# Nanobody variants against a bacterial DUF551 domain-containing protein

The target is a DUF551 domain-containing protein from Bacteria.

Target sequence: MKIEIEQIIIDHFDRKLSLGEAVTKILRLCNVSGWVAYDCNKPGTRPKAYGKYFVCRKDGKIHWETWNGSGWAYNEKVITHWQEVEPPSH

Starting nanobody, numbered straight along the chain: QVQLVESGGGSVQAGGSLRLSCAASGSDFVFQIVGWFRQAPGKEREGVAALLVGYGKTYYADSVKGRFTVSLDNAKNTVYLQMNSLKPEDTALYYCAALVFPISGSSSSKFSFYWGQGTQVTVSA

Predicted structure:
Amino acid sequence: MKIEIEQIIIDHFDRKLSLGEAVTKILRLCNVSGWVAYDCNKPGTRPKAYGKYFVCRKDGKIHWETWNGSGWAYNEKVITHWQEVEPPSH
Amino acid sequence: QVQLVESGGGSVQAGGSLRLSCAASGSDFVFQIVGWFRQAPGKEREGVAALLVGYGKTYYADSVKGRFTVSLDNAKNTVYLQMNSLKPEDTALYYCAALVFPISGSSSSKFSFYWGQGTQVTVSA
């Protein structure tokens, strides 16, 4: 996620992407599905299954994180949102 | 929602300096990317500077490297562009832009770009 976003920014400054193309690519990358606001005290806000999810943290970082069925494997205290992402078909 | 309001534009002679500010207001949010863009008469809008906030990485157009510095004051929700050694070629309408993510509100949480209305910078020879 970070590497892909950085490359889009670089490509814009290298004139390989227009501003509109860069903005469109970033928005698609960040909003693959709907983001869910996580509250450890609200079961309806938890992932339904063990697995890896995209997460957003209080500091704005986005990365893969494992939901172990009852909590996030790492970064539990700073994860604010998660997103279920289907693997690319290609 | 987030609003971005630029200020600090104006007229200055070549070699001078200006500091642009972009104050962000609205619901609670986290900055992901902040940037400055400009549009000169008869030209397309182009990137000037960008900051990838969580990682502290900055990017500049070749034409402004060494002269312009982008920064962010998270406590004030304000993005800055320090412009030094200004040239007539820097004359343009300057826009700030930000990719943000809201901290609260579950029903419409997504990354969104917001743009300011722009502030005019005019550099005379």
């Amino acid at each position: 996620m970070k590497i892909e976003i950085e490359q889009i920014i670089i490509d814009h400054f290298d004139r390989k992407l227009s501003l509109g193309e860069a903005v469109t690519k970033i928005l698609r990358l960040c909003n693959v599905s709907g983001w869910v606001a996580y509250d450890c005290n609200k079961p309806g806000t938890r992932p339904k299954a063990y697995g890896k999810y995209f997460v957003c943290r209080k500091d704005g970082k986005i990365h893969w994180e494992t939901w172990n069925g009852s909590g996030w494997a790492y970064n539990e205290k700073v994860i604010t949102h998660w997103q279920e992402v289907e693997p690319p078909s290609h | 929602q987030v609003q971005l309001v630029e200020s600090g534009g104006g007229s200055v002679q070549a070699g001078g300096s200006l500091r642009l500010s972009c104050a962000a207001s609205g619901s609670d949010f986290v900055f992901q990317i902040v940037g400055w863009f400009r549009q000169a008469p008869g030209k397309e809008r182009e990137g000037v500077a960008a900051l990838l906030v969580g990682y502290g990485k900055t990017y500049y157009a070749d034409s402004v490297k060494g002269r312009f510095t982008v920064s962010l004051d998270n406590a004030k929700n304000t993005v800055y562009l320090q412009m030094n050694s200004l040239k007539p070629e820097d004359t343009a309408l300057y826009y700030c832009a930000a990719l943000v993510f809201p901290i609260s509100g579950s029903s419409s949480s997504k990354f969104s770009f917001y743009w300011g209305q722009g502030t005019q910078v005019t550099v005379s020879a």

Every structure and every outcome below was computed by a structure prediction model judging the interface; none was measured in a laboratory.

1. Here F to D at position 101, S to G at 109 and F to W at 113, all in CDR3, were together predicted to lower binding. In the starting design, F101 lay against target residues W35, C56 and H81, F113 lay against target V23, I26 and L27, and S109 only brushed target W35 and H81. The model could not place the new side chains reliably. D carries a charge where an aromatic ring had been, which probably suited target W35 and C56 poorly, but the three replacements were not separated. The starting design stayed the running best.

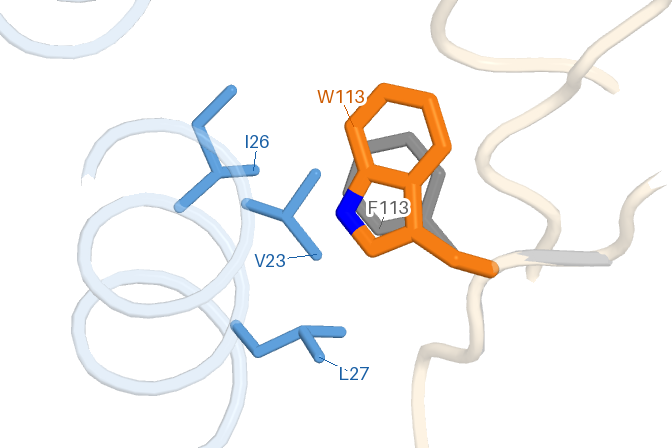
F to W at position 113, with the old side chain gray, the new one orange and target residues V23, I26 and L27 blue; the variant is laid onto the earlier design's pose. In every panel, a dashed line is a polar contact in that particular model; the discussion ignores those that don't recur across predictions.

2. The I to P substitution at position 33 in CDR1, made with L to A at 52 in CDR2, was predicted to reduce affinity for the target. I33 had rested on target I9 and I26, while L52 made light contact with target K2 and I5. No trustworthy placement emerged for either new residue. A is smaller than L and offers less apolar surface, which may have contributed. The running best was unchanged.

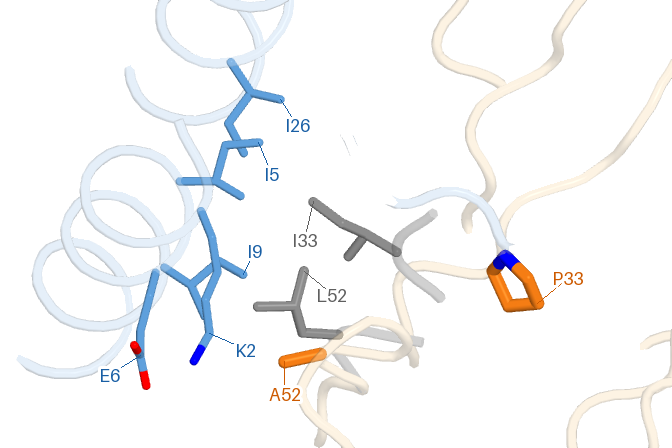
I to P at position 33 and L to A at 52, near target residues K2, I5, E6, I9 and I26, with the variant laid onto the earlier design's pose.

3. For binding to the target, Y to N at position 59 in CDR2 and L to P at 99 in CDR3 were together predicted to be strongly detrimental. Y59 had hydrogen-bonded to target E6 and covered target E6, I9, I10 and F13. L99 had only grazed target I26, L27 and C30. The variant's own contacts could not be read with confidence. N is smaller than Y and has no aromatic ring, so it probably covered that apolar patch less well. The variant was dropped.

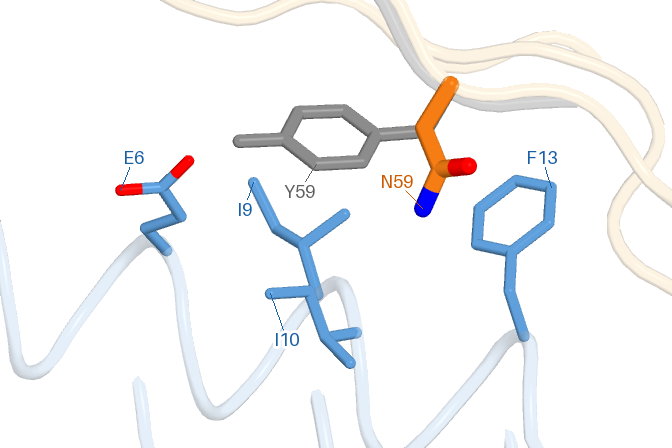
Y to N at position 59, near target residues E6, I9, I10 and F13, with the variant laid onto the earlier design's pose.

4. Here Q to Y at position 32 in CDR1 and F to Y at 111 in CDR3 were together predicted to keep binding about steady, although the pose shifted. Residue 32 moved from target G60 to target C30 and H81. Y111 kept its contact with target C30 and its backbone hydrogen bond to N31, and its side chain gained hydrogen bonds to the backbone of target W35 and A37, but it no longer packed against W35 or I62. Elsewhere, F101 lost target W35 and C56. The new polar contacts may have offset the lost packing. With no gain, the running best stayed in place.

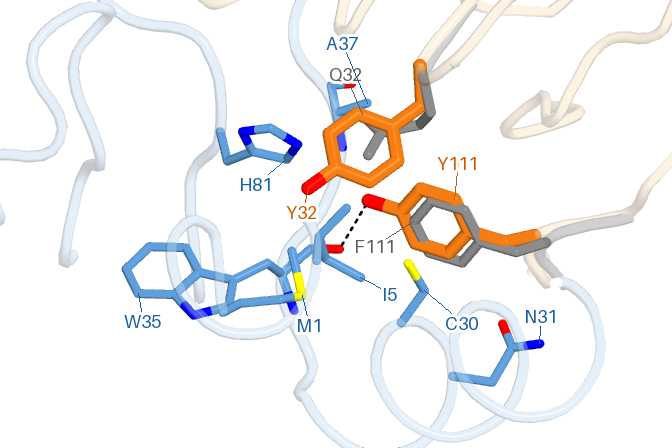
Q to Y at position 32 and F to Y at 111, near target residues M1, I5, C30, N31, W35, A37 and H81, with the old binder laid onto the new pose.

5. The V to N substitution at position 30 in CDR1, combined with F to A at 101 and S to T at 109 in CDR3, was predicted to reduce affinity for the target. V30 had touched target K58, D59 and G60 lightly; F101 had filled the space beside target W35, C56 and H81; S109 had made slight contact with target W35 and H81. The new residues had no dependable placement. A is much smaller than F, so it probably left target W35 and its neighbors less covered. The running best did not change.

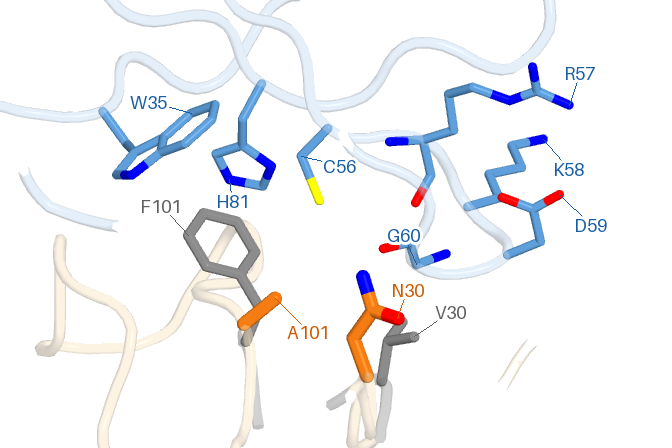
V to N at position 30 and F to A at 101, near target residues W35, C56, R57, K58, D59, G60 and H81, with the variant laid onto the earlier design's pose.

6. For binding to the target, Y to G at position 55 in CDR2, S to D at 109 and F to P at 111 in CDR3 were together predicted to be detrimental. Y55 had packed on target K2 and K61. F111 had packed on target C30, W35 and I62 while its backbone hydrogen-bonded to N31, and S109 had only skimmed target W35 and H81. The variant's contacts were too uncertain to interpret. Two aromatic side chains were gone, and that lost surface is a likely part of the cause. The starting design remained the running best.

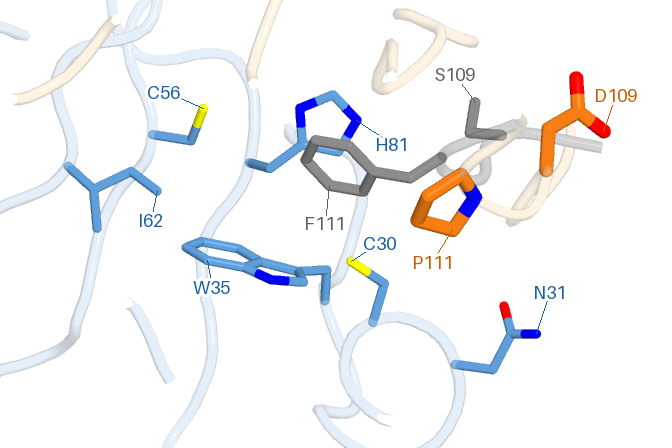
S to D at position 109 and F to P at 111, near target residues C30, N31, W35, C56, I62 and H81.

7. Here F to L at position 101 and S to T at 108, both in CDR3, were together predicted to raise binding. L101 kept all three of F101's partners, target W35, C56 and H81. T108 lightly touched target G34 and W35, where S108 had held no steady contact. Elsewhere, V30 gained target T80, Q32 gained target I62, and the backbone of G54 gained a hydrogen bond to target K61, while the backbone of G47 lost one to target H12. L is smaller than F but still apolar, and may have fitted this site better. This variant became the running best.

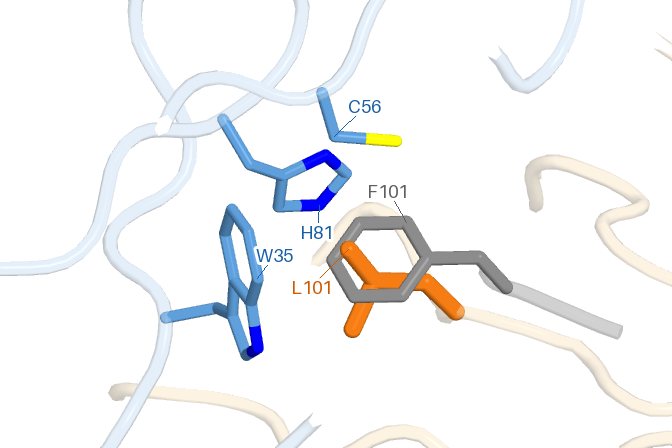
F to L at position 101, near target residues W35, C56 and H81.

8. The S to Y substitution at position 109, made with K to H at 110 in the same loop, was predicted to reduce affinity for the target. Y109 kept the backbone-to-backbone hydrogen bond with target W35 and added packing on target A37, and H110 still rested on target N31, as K110 had. The one listed loss was F113's contact with target I26. These contacts do not clearly explain the drop. The variant was not carried forward.

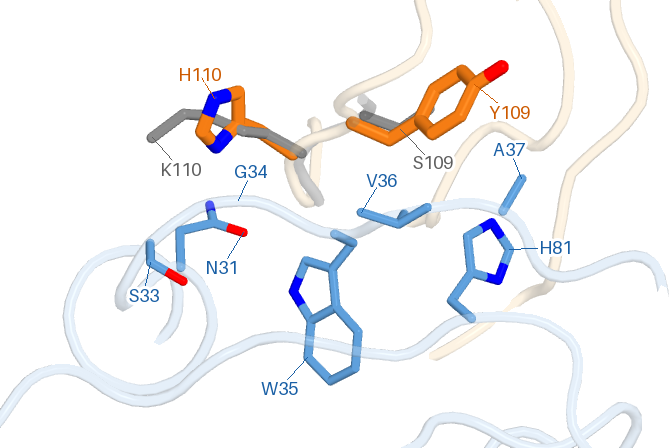
S to Y at position 109 and K to H at 110, near target residues N31, S33, G34, W35, V36, A37 and H81.

9. For binding to the target, P to G at position 102 and T to L at 108, both in CDR3, were together predicted to be strongly detrimental. The backbone of P102 had hydrogen-bonded to target H81, and T108 had lightly touched target G34 and W35. The model settled on no convincing arrangement for the replacements, so the contacts cannot show which one mattered, or why. The running best held.

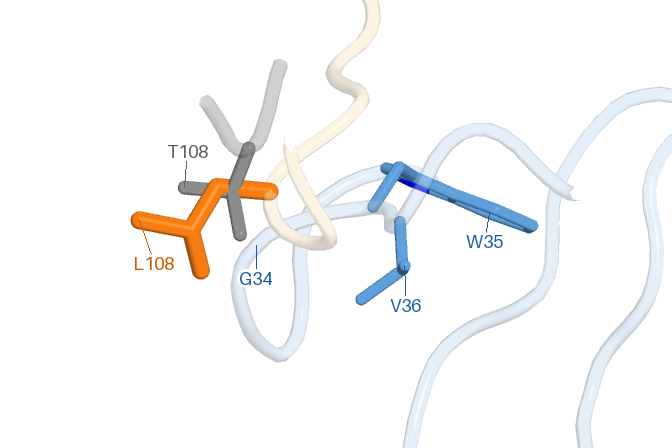
T to L at position 108, near target residues G34, W35 and V36, with the variant laid onto the earlier design's pose.

10. Here Y to R at position 55 in CDR2 and L to Y at 101 in CDR3 were together predicted to lower binding by a large margin. R55 stayed on target K2 and formed a salt bridge with target E6, but lost target K61. Y101 gave up target W35, C56 and H81 for V36. The pose shifted, and V30 lost target T80, Q32 lost I62 and the backbone of G54 lost its hydrogen bond to K61. Y is larger and more polar than L, which may have made it a poor match for L101's site. The running best was kept.

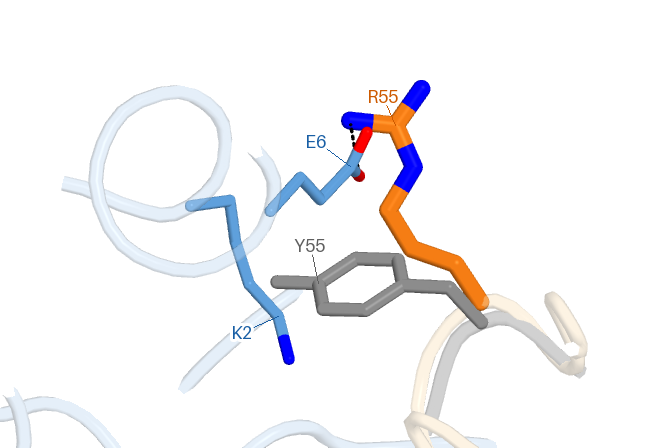
Y to R at position 55, near target residues K2 and E6, with the old binder laid onto the new pose.

11. The L to N substitution at position 101, made with S to L at 109, was predicted to reduce affinity for the target greatly. L101 had packed on target W35, C56 and H81, and the backbone of S109 had hydrogen-bonded with that of target W35. Neither new residue could be positioned with confidence. N is polar where L was apolar, a probable disadvantage beside W35 and C56, though the effect of L109 was not separated. The running best stood.

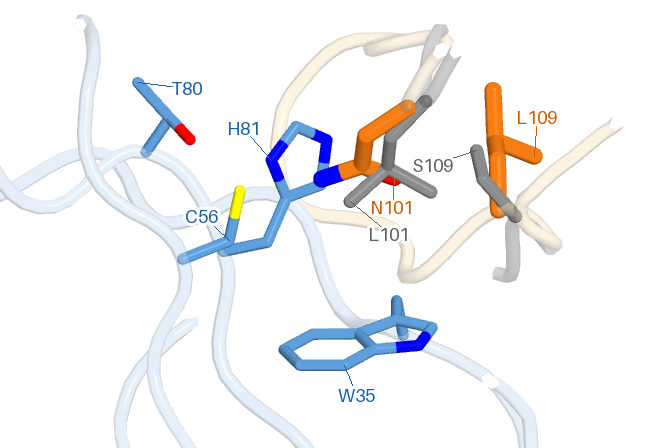
L to N at position 101 and S to L at 109, near target residues W35, C56, T80 and H81, with the variant laid onto the earlier design's pose.

12. For binding to the target, G to T at position 54 and Y to W at 55 in CDR2, with T to M at 108 in CDR3, were together predicted to be strongly detrimental. The backbone of G54 had hydrogen-bonded with target D59 and K61, Y55 had packed on target K2 and K61, and T108 had brushed target G34 and W35. The new contacts were not resolved. All three replacements were larger than the residues they replaced, so crowding is possible, but no single one can be blamed. The variant was set aside.

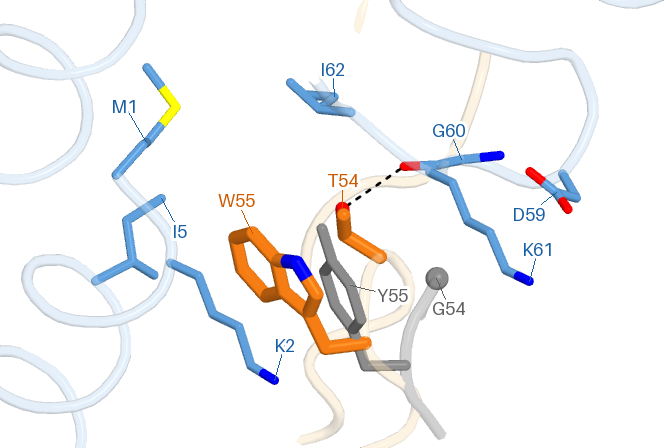
G to T at position 54 and Y to W at 55, near target residues M1, K2, I5, D59, G60, K61 and I62.

13. Here F to L at position 31 and Q to L at 32 in CDR1, with K to N at 57 in CDR2, were together predicted to raise binding. L31 touched target G60 as lightly as F31 had, and L32 kept target I62 but let go of G60. K57 had formed a salt bridge with target E6 while sitting close to the like-charged target K2; N57 held E6 through a hydrogen bond instead. L52 also gained packing on K2. Removing the like charge near K2 may have helped, though the replacements were not tested apart. This variant became the new running best.

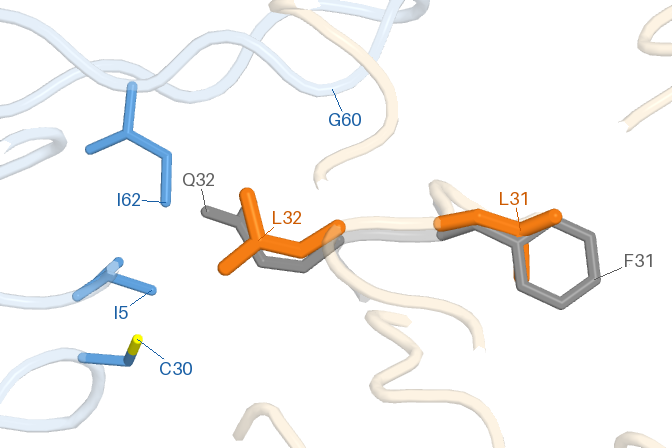
F to L at position 31 and Q to L at 32, near target residues I5, C30, G60 and I62.

14. The Y to W substitution at position 55, paired with Y to Q at 59, both in CDR2, was predicted to be roughly neutral with respect to affinity for the target. W55 packed on target K2, K61 and I62 but lost the side chain's hydrogen bond to the backbone of I62. Q59 lost its contacts with target E6, yet still packed on I9, I10 and F13. The packing that remained may have balanced the lost hydrogen bonds. The running best was retained.

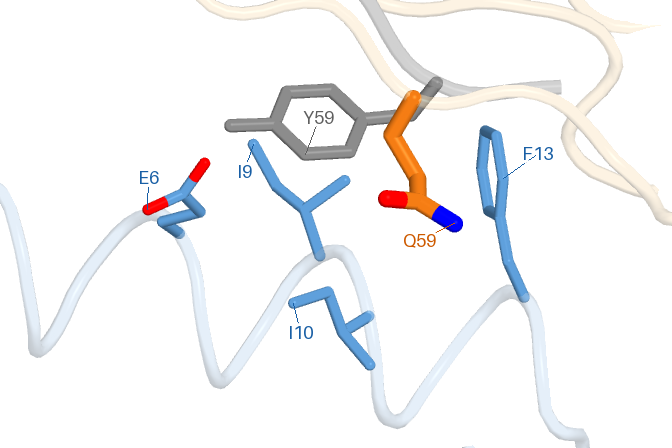
Y to Q at position 59, near target residues E6, I9, I10 and F13.

15. For binding to the target, V to I at position 30 in CDR1 and T to S at 108 in CDR3 were together predicted to be detrimental. I30 kept target C56 and T80 but lost K58. T108 had by now been packing on target W35, and S108 only touched W35 and G34 lightly. S is smaller and less apolar than T, so weaker cover of W35 is a plausible contributor. The variant went no further.

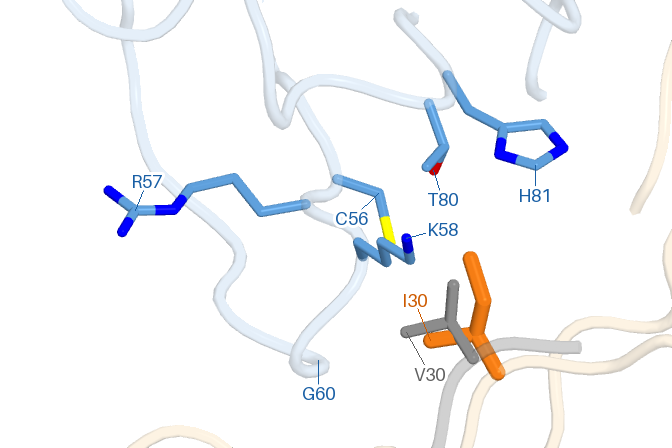
V to I at position 30, near target residues C56, R57, K58, G60, T80 and H81.

16. Here I to Y at position 33 in CDR1 and L to I at 101 in CDR3 were together predicted to keep binding about steady. Y33 still packed on target I9 but lost I26. I101 held target W35 and H81 but lost C56, and L52 lost its packing on target K2. I and L are both apolar and alike in size, which may be why much of the contact at position 101 survived. The running best stayed as it was.

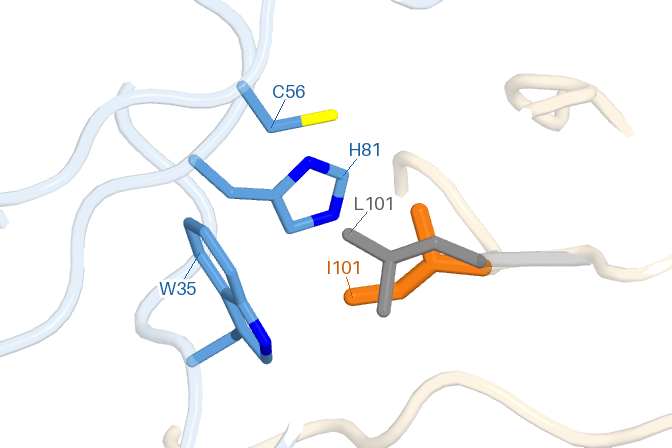
L to I at position 101, near target residues W35, C56 and H81.

17. The S to T substitution at position 104, made with S to G at 107, both in CDR3, was predicted to enhance affinity for the target. T104 touched target A37 as lightly as S104 had. S107 had made only slight contact with target W35 and A37, whereas G107 formed a backbone-to-backbone hydrogen bond with A37. That new bond may account for some of the gain, though the pair was not separated. This variant became the running best.

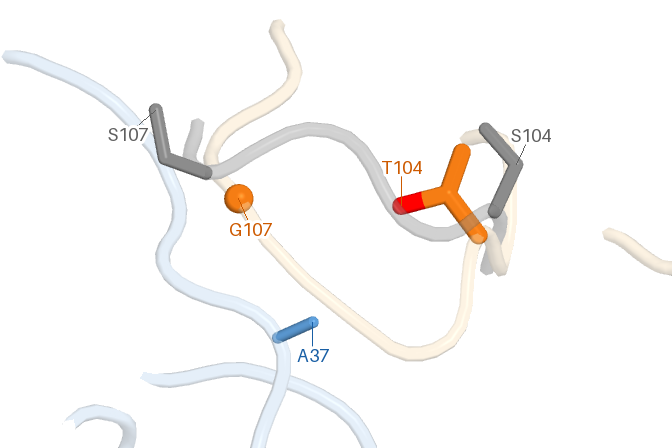
S to T at position 104 and S to G at 107, near target residue A37.

The last variant was the best design overall, and it was predicted to bind far better than the starting nanobody.

Final sequence: QVQLVESGGGSVQAGGSLRLSCAASGSDFVLLIVGWFRQAPGKEREGVAALLVGYGNTYYADSVKGRFTVSLDNAKNTVYLQMNSLKPEDTALYYCAALVLPITGSGTSKFSFYWGQGTQVTVSA

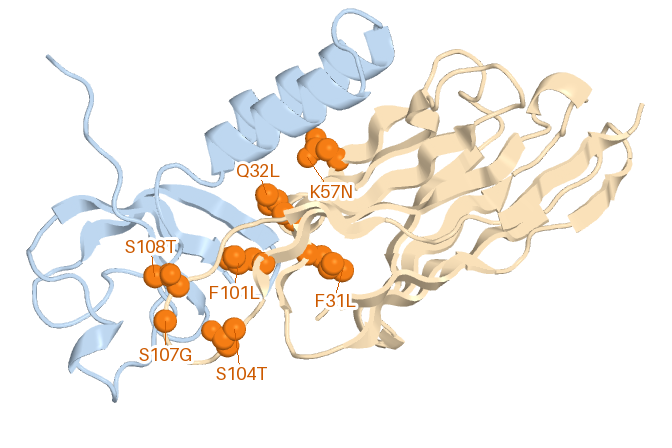
The whole final complex, with the target pale blue, the binder pale orange, and the side chains that differ from the starting design shown as orange spheres.

**What this target wants from a binder**

The predictions favor a mostly apolar binder surface with a few well-placed polar contacts. Because replacements always came in groups, these lessons are tendencies, not proofs.

At position 101, facing target W35, C56 and H81, they favor a mid-sized apolar side chain: L was in the improved design and I was tolerated, while D, N, A and Y appeared only in weaker variants. Position 30 seems to suit V, since N and I both came with losses.

Position 59 should cover target I9, I10 and F13. Y does this and also reaches E6; Q was tolerated, but N came with a large loss. Position 55 favors an aromatic side chain over target K2 and K61. W was tolerated once, so its presence in a failed group does not condemn it, whereas G and R came with losses. Position 33 accepts I or Y against target I9, but P is a risk.

At position 57, N keeps target E6 without placing a positive charge near K2. At 32, L suits target I62. At 111, F or Y can serve near target C30 and N31, and F113 is best left against target V23, I26 and L27.

In CDR3, G at 107 and T at 108 belong to the best design. L, M and S at 108 all came with losses, as did every replacement of S109. Keeping G54 and P102, whose backbones hydrogen-bond to the target, is also the cautious choice.